An arginine set among aromatic and leucine side chains marks the binding site on the target, tetratricopeptide repeat protein 32 from Gastropoda. A 64-residue minibinder meets this largely helical surface with two helices and a C-terminal loop. All structures and effects on binding are computed estimates, untested by experiment.

Target sequence: MEDQNEKTFYEAEYLESHGQEKEAFDKYSDFIEQMLSVVKQDDENVNLKIRSKLALAYNNRGYLRYLKVDFDEAIVDYTAGLKFDPKMHFSYYNRGLIHYRLGRFEEAIQDMKKCVKLKPDFEPAQQCLKQSIIDNYNKQHKES

Starting binder: MSGLTGEQIHALIMEAVAKLQKSKSKKERAELRKLIRELWAARAELLRRDPGDKFDLRPVRRPQ

Predicted structure:
């Protein structure tokens, strides 16, 4: 069961890296569904590797949803992944970027600050944080 | 997209996203998504020609 599920995850990554976005999306979705049925109890010893892979699968599916401009759905995926691994700095960055594009600058600031705290040398988050603060100020102080 | 600055492309992306959020038309939403992807591609092309442009708002994959 676990060995077959690991193969599903790596197959999804392979498909994604070779431009097969629809197939990769379906494989990540299958993996997520299967692994959610396995993660039934708060048993850290049994579920640690499963939770790590599940978090990555959510992040990767969220990335594919972003590329399709499915922003609300991508936020759901990134949020779910962060519940399983709250230290994935790239998922905070990706979710914050979506908030920024949606004009949700306060939410973007929160996510970018989290990313910067987790990985201070991650320049894309620092740049987006700076811009989110500027745009938040401008939104609240409309120029007309 | 030819002749647009990176700042102009950024503004067009923000405008297109705002319209997408308000649209309920399946056809209009598909057209807006296509436009957003085209603007992202145009922005990416400008960054390849001038990699010193630091305002690159793209998602990242998991680091290796």

Each trial mutates the reference, the best design so far, which is replaced only when predicted binding improves.

## Trial 1: P59W

P59W replaces a binder loop proline resting against target Tyr63, Tyr66 and Leu97. In its presence, predicted binding appears diminished. The variant cannot be placed reliably, perhaps because tryptophan is too bulky or frees a backbone that proline restrains.

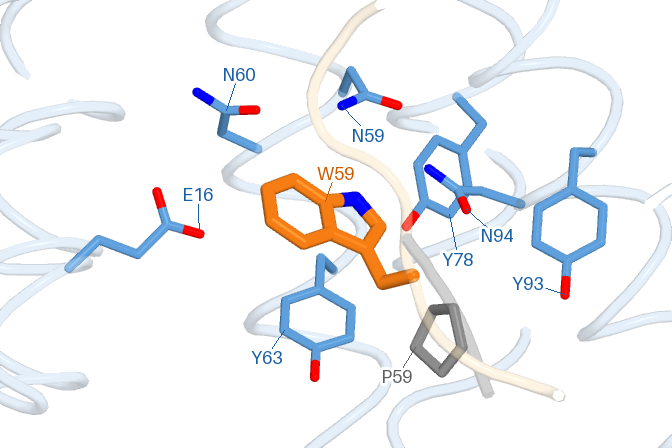
P59W near target Tyr63, Tyr93 and Asn94, with the old side chain gray, the new one orange and target residues blue. Each close-up shows one of several predicted models, with close polar atoms joined by dashes; some don't hold up in repeat predictions, and the text doesn't count them.

## Trial 2: R58Q

R58Q alters a loop residue whose backbone hydrogen-bonds to target Tyr93. Judged against the reference, it confers weaker predicted binding. That bond survives and binder Phe55 gains contact with target Gln127, but binder His10 loses its hydrogen bond to target Tyr100, suggesting an indirect cost.

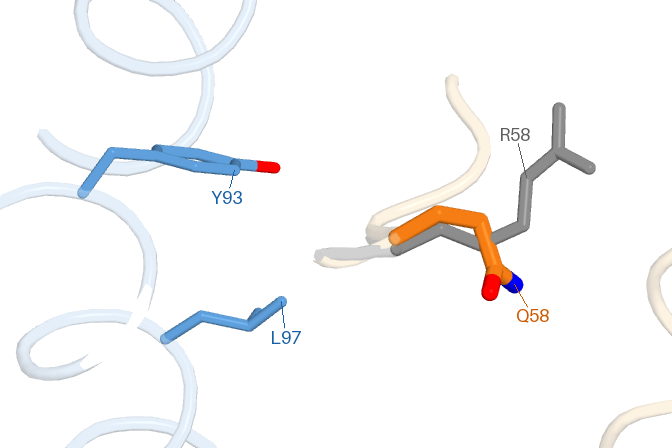
R58Q beside target Tyr93 and Leu97.

## Trial 3: P63V

P63V replaces a proline near the binder's C-terminus that touches target Phe90. It is predicted to be roughly neutral for binding. Valine makes no lasting contact, so the proline's packing probably contributes little.

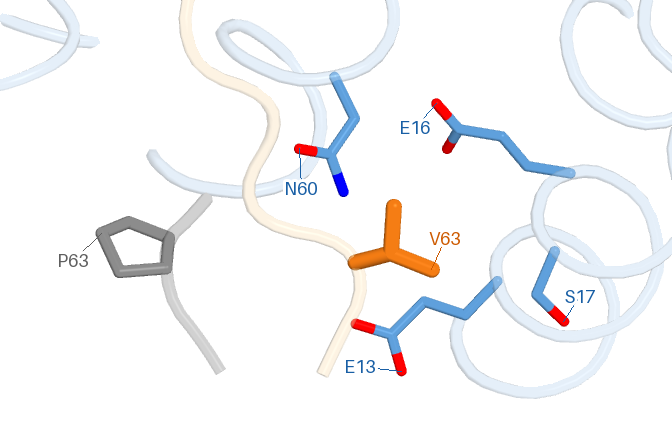
P63V near target Glu13 and Glu16, with the old binder superimposed on the new pose.

## Trial 4: R33M

R33M removes a second-helix arginine that lies against target Val69, hydrogen-bonds to its backbone and forms a salt bridge with neighboring Asp70. With this mutation, affinity is expected to fall sharply. No dependable pose emerges, plausibly because methionine can reproduce neither polar interaction.

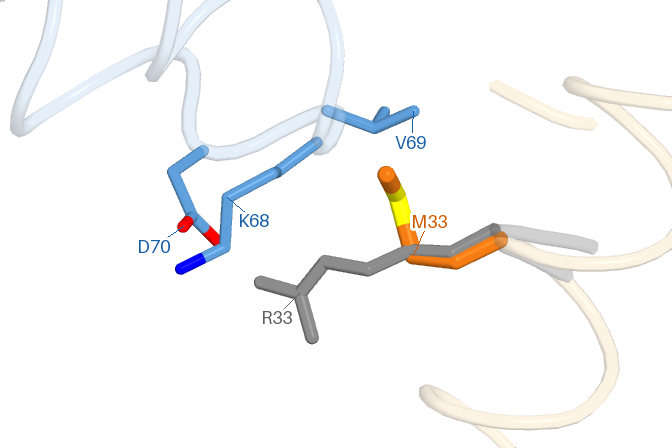
R33M near target Val69 and Asp70, with the variant superimposed on the earlier pose.

## Trial 5: L57F

L57F enlarges a loop residue lying against target Leu97, Tyr100 and Cys128, its backbone hydrogen-bonded to target Arg101. Carrying it, the binder is improved in predicted binding and becomes the reference. Phenylalanine keeps these contacts and reaches target Gln127 and Gln131, so its broad ring probably fills the space more completely.

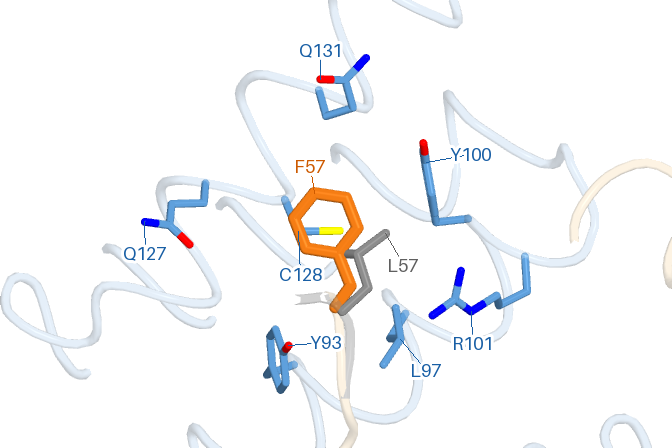
L57F among target Tyr100, Gln127, Cys128 and Gln131.

## Trial 6: M14R and F55L

M14R changes a first-helix methionine touching target Tyr100, Arg101 and Phe105, while F55L changes a loop residue touching target Gln131. In their presence, modeled binding appears diminished. Arg14 trades its packing for a salt bridge with target Asp135, and Leu55 disengages. Hydrogen bonds from binder His10 and the Arg61 backbone to target Tyr100 and Asn59, respectively, also vanish. These losses may outweigh the new charge pair, though neither mutation is tested alone.

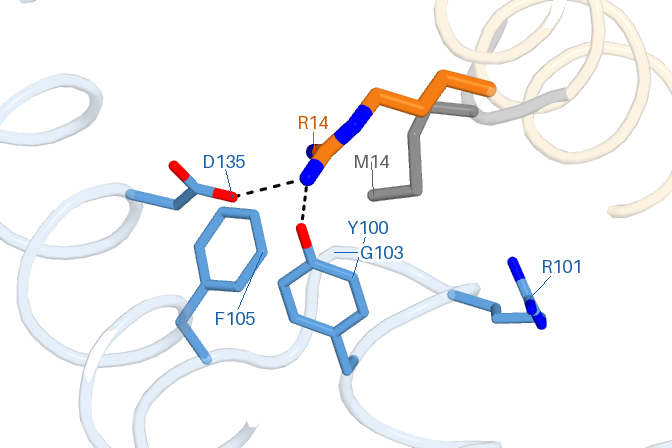
M14R near target Tyr100, Phe105 and Asp135.

## Trial 7: R58K

R58K keeps the positive charge of the loop residue whose backbone bonds to target Tyr93. Judged against the reference, it confers much weaker predicted binding. The bond persists, and the lost contact between binder Met14 and target Tyr100 hardly explains the drop. Since glutamine also falls short, arginine's guanidinium group may matter beyond its charge.

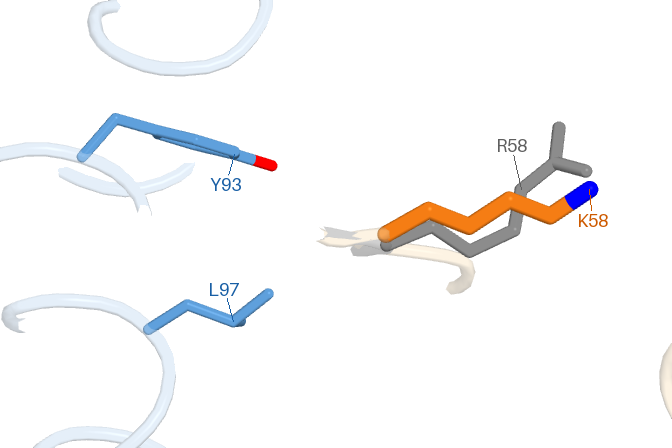
R58K beside target Tyr93 and Leu97.

## Trial 8: Q21K

Q21K puts a charge on a first-helix residue that touches target Leu102. It is predicted to be strongly unfavorable for binding. Lys21 pairs with target Asp72 and binder Arg29 with target Asp70, while binder Met14 and Leu20 meet target Leu102 and Val69, respectively. However, binder His10 and Met14 both leave target Tyr100, suggesting that the new salt bridges draw the helix out of position.

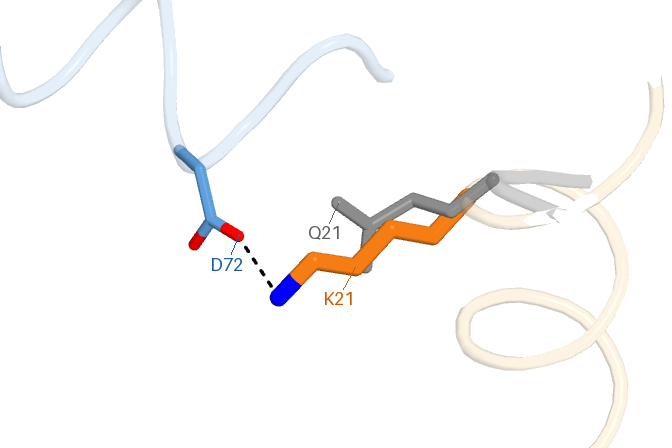
Q21K near target Asp72, with the old binder superimposed on the new pose.

## Trial 9: M14F and W40Y

M14F replaces the methionine against target Tyr100, Arg101 and Phe105, and W40Y replaces a second-helix tryptophan against target Tyr66, Leu67, Val69 and Phe71. With both, affinity is expected to increase, and the pair enters the reference. On the target, Phe14 retains Phe105 and Tyr40 retains Tyr66 and Val69, while binder Phe55 leaves Gln131. The sparser contacts do not explain the gain, and neither mutation can be credited separately.

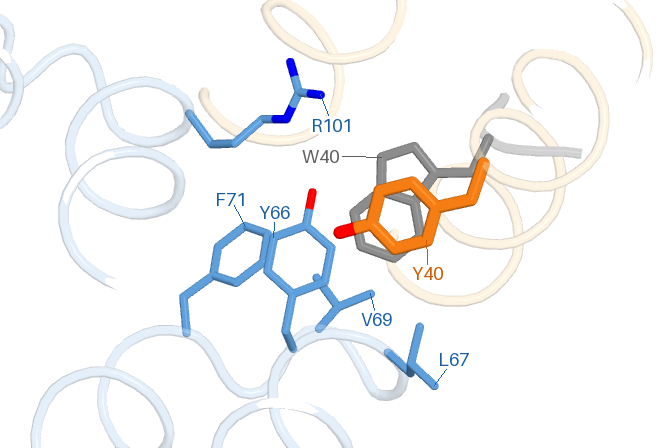
W40Y beside target Tyr66, Val69 and Phe71.

## Trial 10: V17E

V17E replaces a first-helix valine nestled against target Phe71 and Leu102. Carrying it, the binder is severely impaired in predicted binding. Its placement becomes uncertain, probably because burying a carboxylate against nonpolar side chains strips away water without compensation.

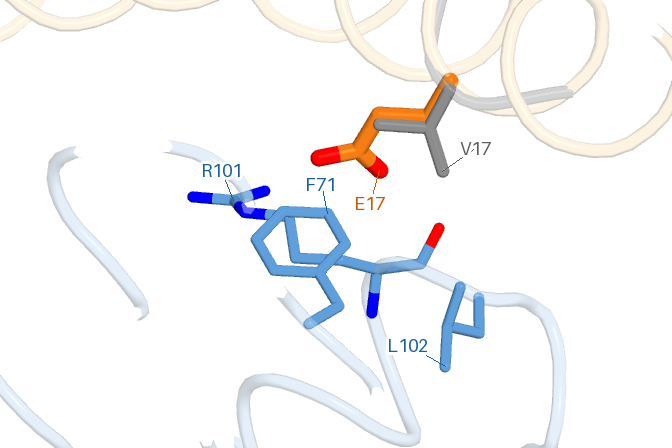
V17E near target Phe71 and Leu102, with the variant superimposed on the earlier pose.

## Trial 11: F57R and R58K

F57R removes the loop ring against target Tyr100, Gln127, Cys128 and Gln131, and R58K alters its neighbor, backbone-bonded to target Tyr93. In their presence, predicted binding appears greatly diminished. No reliable complex results. R58K already causes a large drop alone, so the cost of losing the ring remains unresolved.

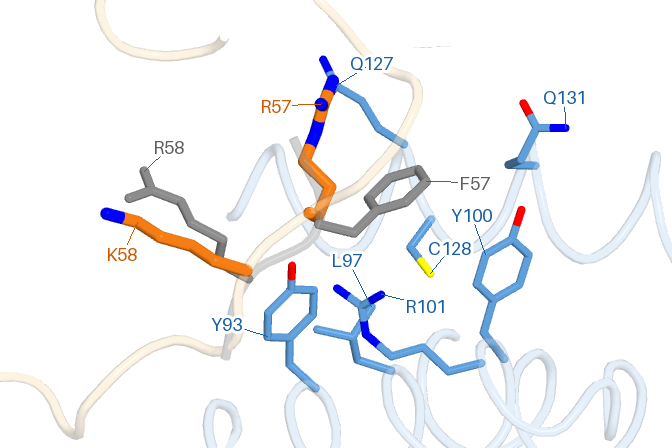
F57R and R58K near target Tyr93, Tyr100 and Arg101.

## Trial 12: I13W

I13W enlarges a first-helix residue touching target Arg101. Judged against the reference, it confers far weaker predicted binding. Tryptophan keeps that contact and adds target Phe71. Its bulk may crowd the interface, although the contacts themselves reveal no cause.

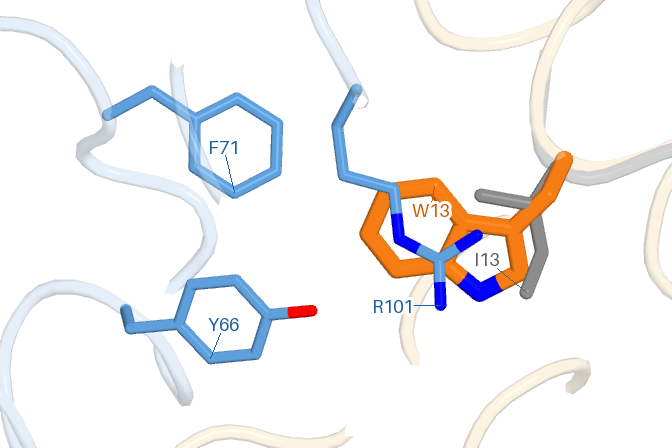
I13W among target Tyr66, Phe71 and Arg101.

## Trial 13: R33H

R33H replaces the second-helix arginine that engages target Val69 and Asp70. It is predicted to be highly unfavorable for binding. As with methionine, the binder finds no convincing placement. Histidine, shorter and mostly uncharged, presumably cannot sustain arginine's salt bridge and hydrogen bond.

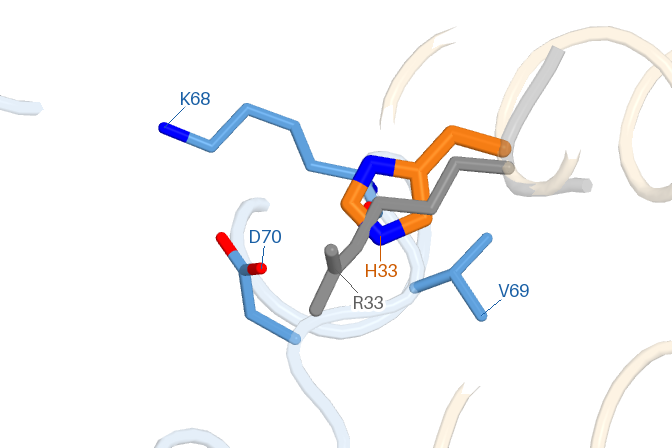
R33H beside target Lys68, Val69 and Asp70.

## Trial 14: F14Y and R33M

F14Y adds a hydroxyl to the first-helix ring on target Phe105, while R33M removes the arginine at target Val69 and Asp70. With both, affinity is expected to decrease steeply. The pose is uncertain. Losing Arg33 could account for this, leaving the effect of Tyr14 unknown.

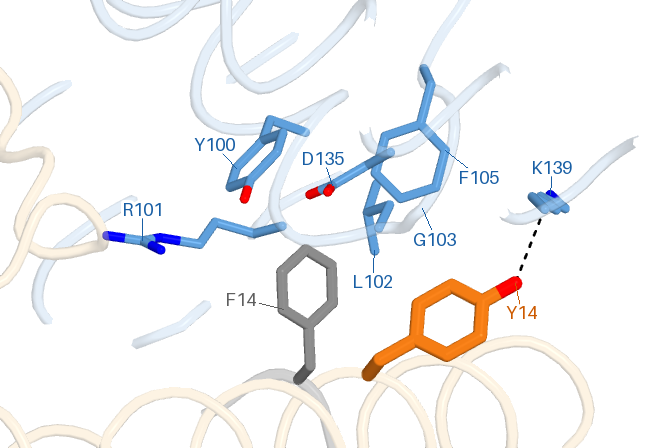
F14Y near target Tyr100, Phe105 and Asp135.

## Trial 15: L47A

L47A trims a second-helix leucine with no persistent target contact. Carrying it, the binder is improved in modeled binding and becomes the reference. Ala47 also stays clear of the target, but binder Arg37 gains a hydrogen bond to the backbone of target Leu67. The smaller residue may let the helix settle differently.

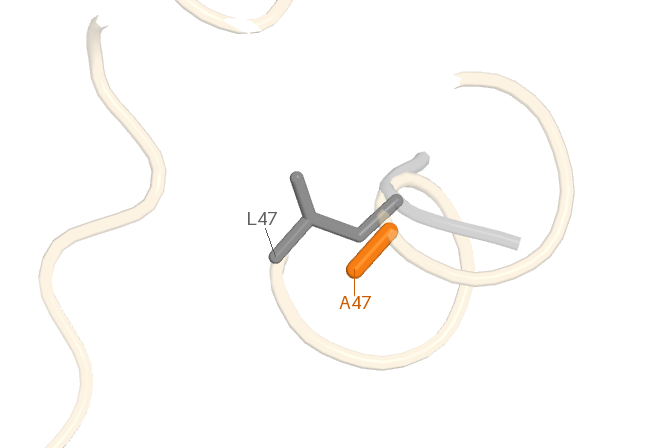
L47A, with no target residue near enough to show.

## Trial 16: H10N

H10N replaces a first-helix histidine that touches and hydrogen-bonds to target Tyr100. In its presence, predicted binding appears essentially unaffected. Asn10 hydrogen-bonds to target Tyr100 and Arg101 but loses the packing. Binder Arg33 gains a bond to the target backbone at Lys68, while binder Gln21 loses one at Leu102, so the changes plausibly cancel.

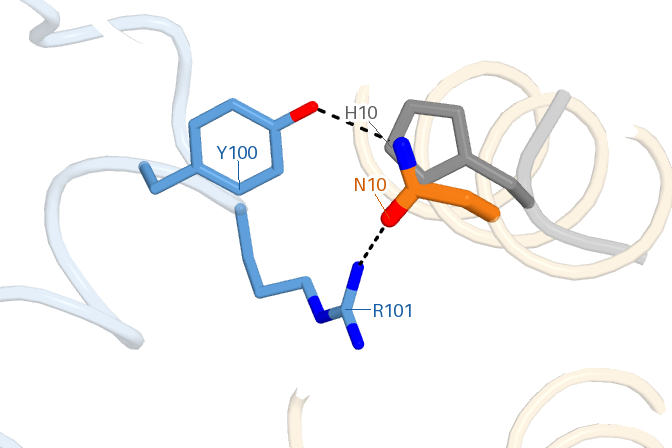
H10N beside target Tyr100 and Arg101.

## Trial 17: R62E

R62E reverses the charge of a loop residue that forms a salt bridge with target Glu13 and touches target Leu56 and Phe90. Judged against the reference, it confers no clear change in predicted binding. Glu62 keeps the packing despite lying near the like charge of target Glu13, suggesting that the salt bridge contributes little.

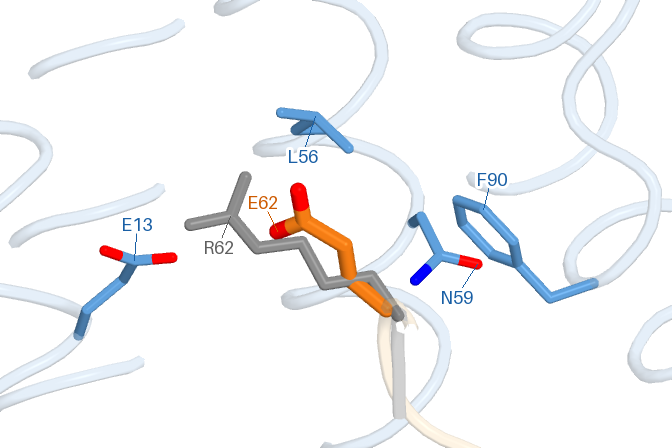
R62E near target Glu13, Leu56 and Phe90.

## The resulting design

The best design combines M14F, W40Y, L47A and L57F. It has a confidently modeled interface and is predicted to bind far better than the starting binder.

Final binder: MSGLTGEQIHALIFEAVAKLQKSKSKKERAELRKLIRELYAARAELARRDPGDKFDFRPVRRPQ

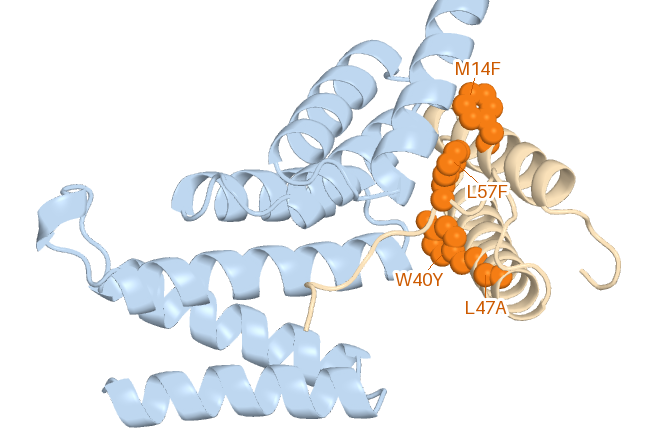
The final complex, with the target pale blue, the binder pale orange and the mutated side chains as orange spheres.

On the binder's helices, the predictions favor arginine at 33 to engage target Val69 and Asp70, compact nonpolar residues at 13 and 17 facing target Arg101, Phe71 and Leu102, and glutamine over lysine at 21. Phe14 and Tyr40 are favored as a pair, and alanine at 47 appears to help indirectly. In the binder's loop, they favor phenylalanine at 57 against target Tyr100 and Cys128, followed by arginine at 58 and proline at 59.

Binder positions 10, 62 and 63 tolerate the substitutions tried. The predictions argue against replacing Arg33 or Arg58, placing an acid at 17, introducing tryptophan at 13 or 59, and gaining salt bridges at the expense of contact with target Tyr100.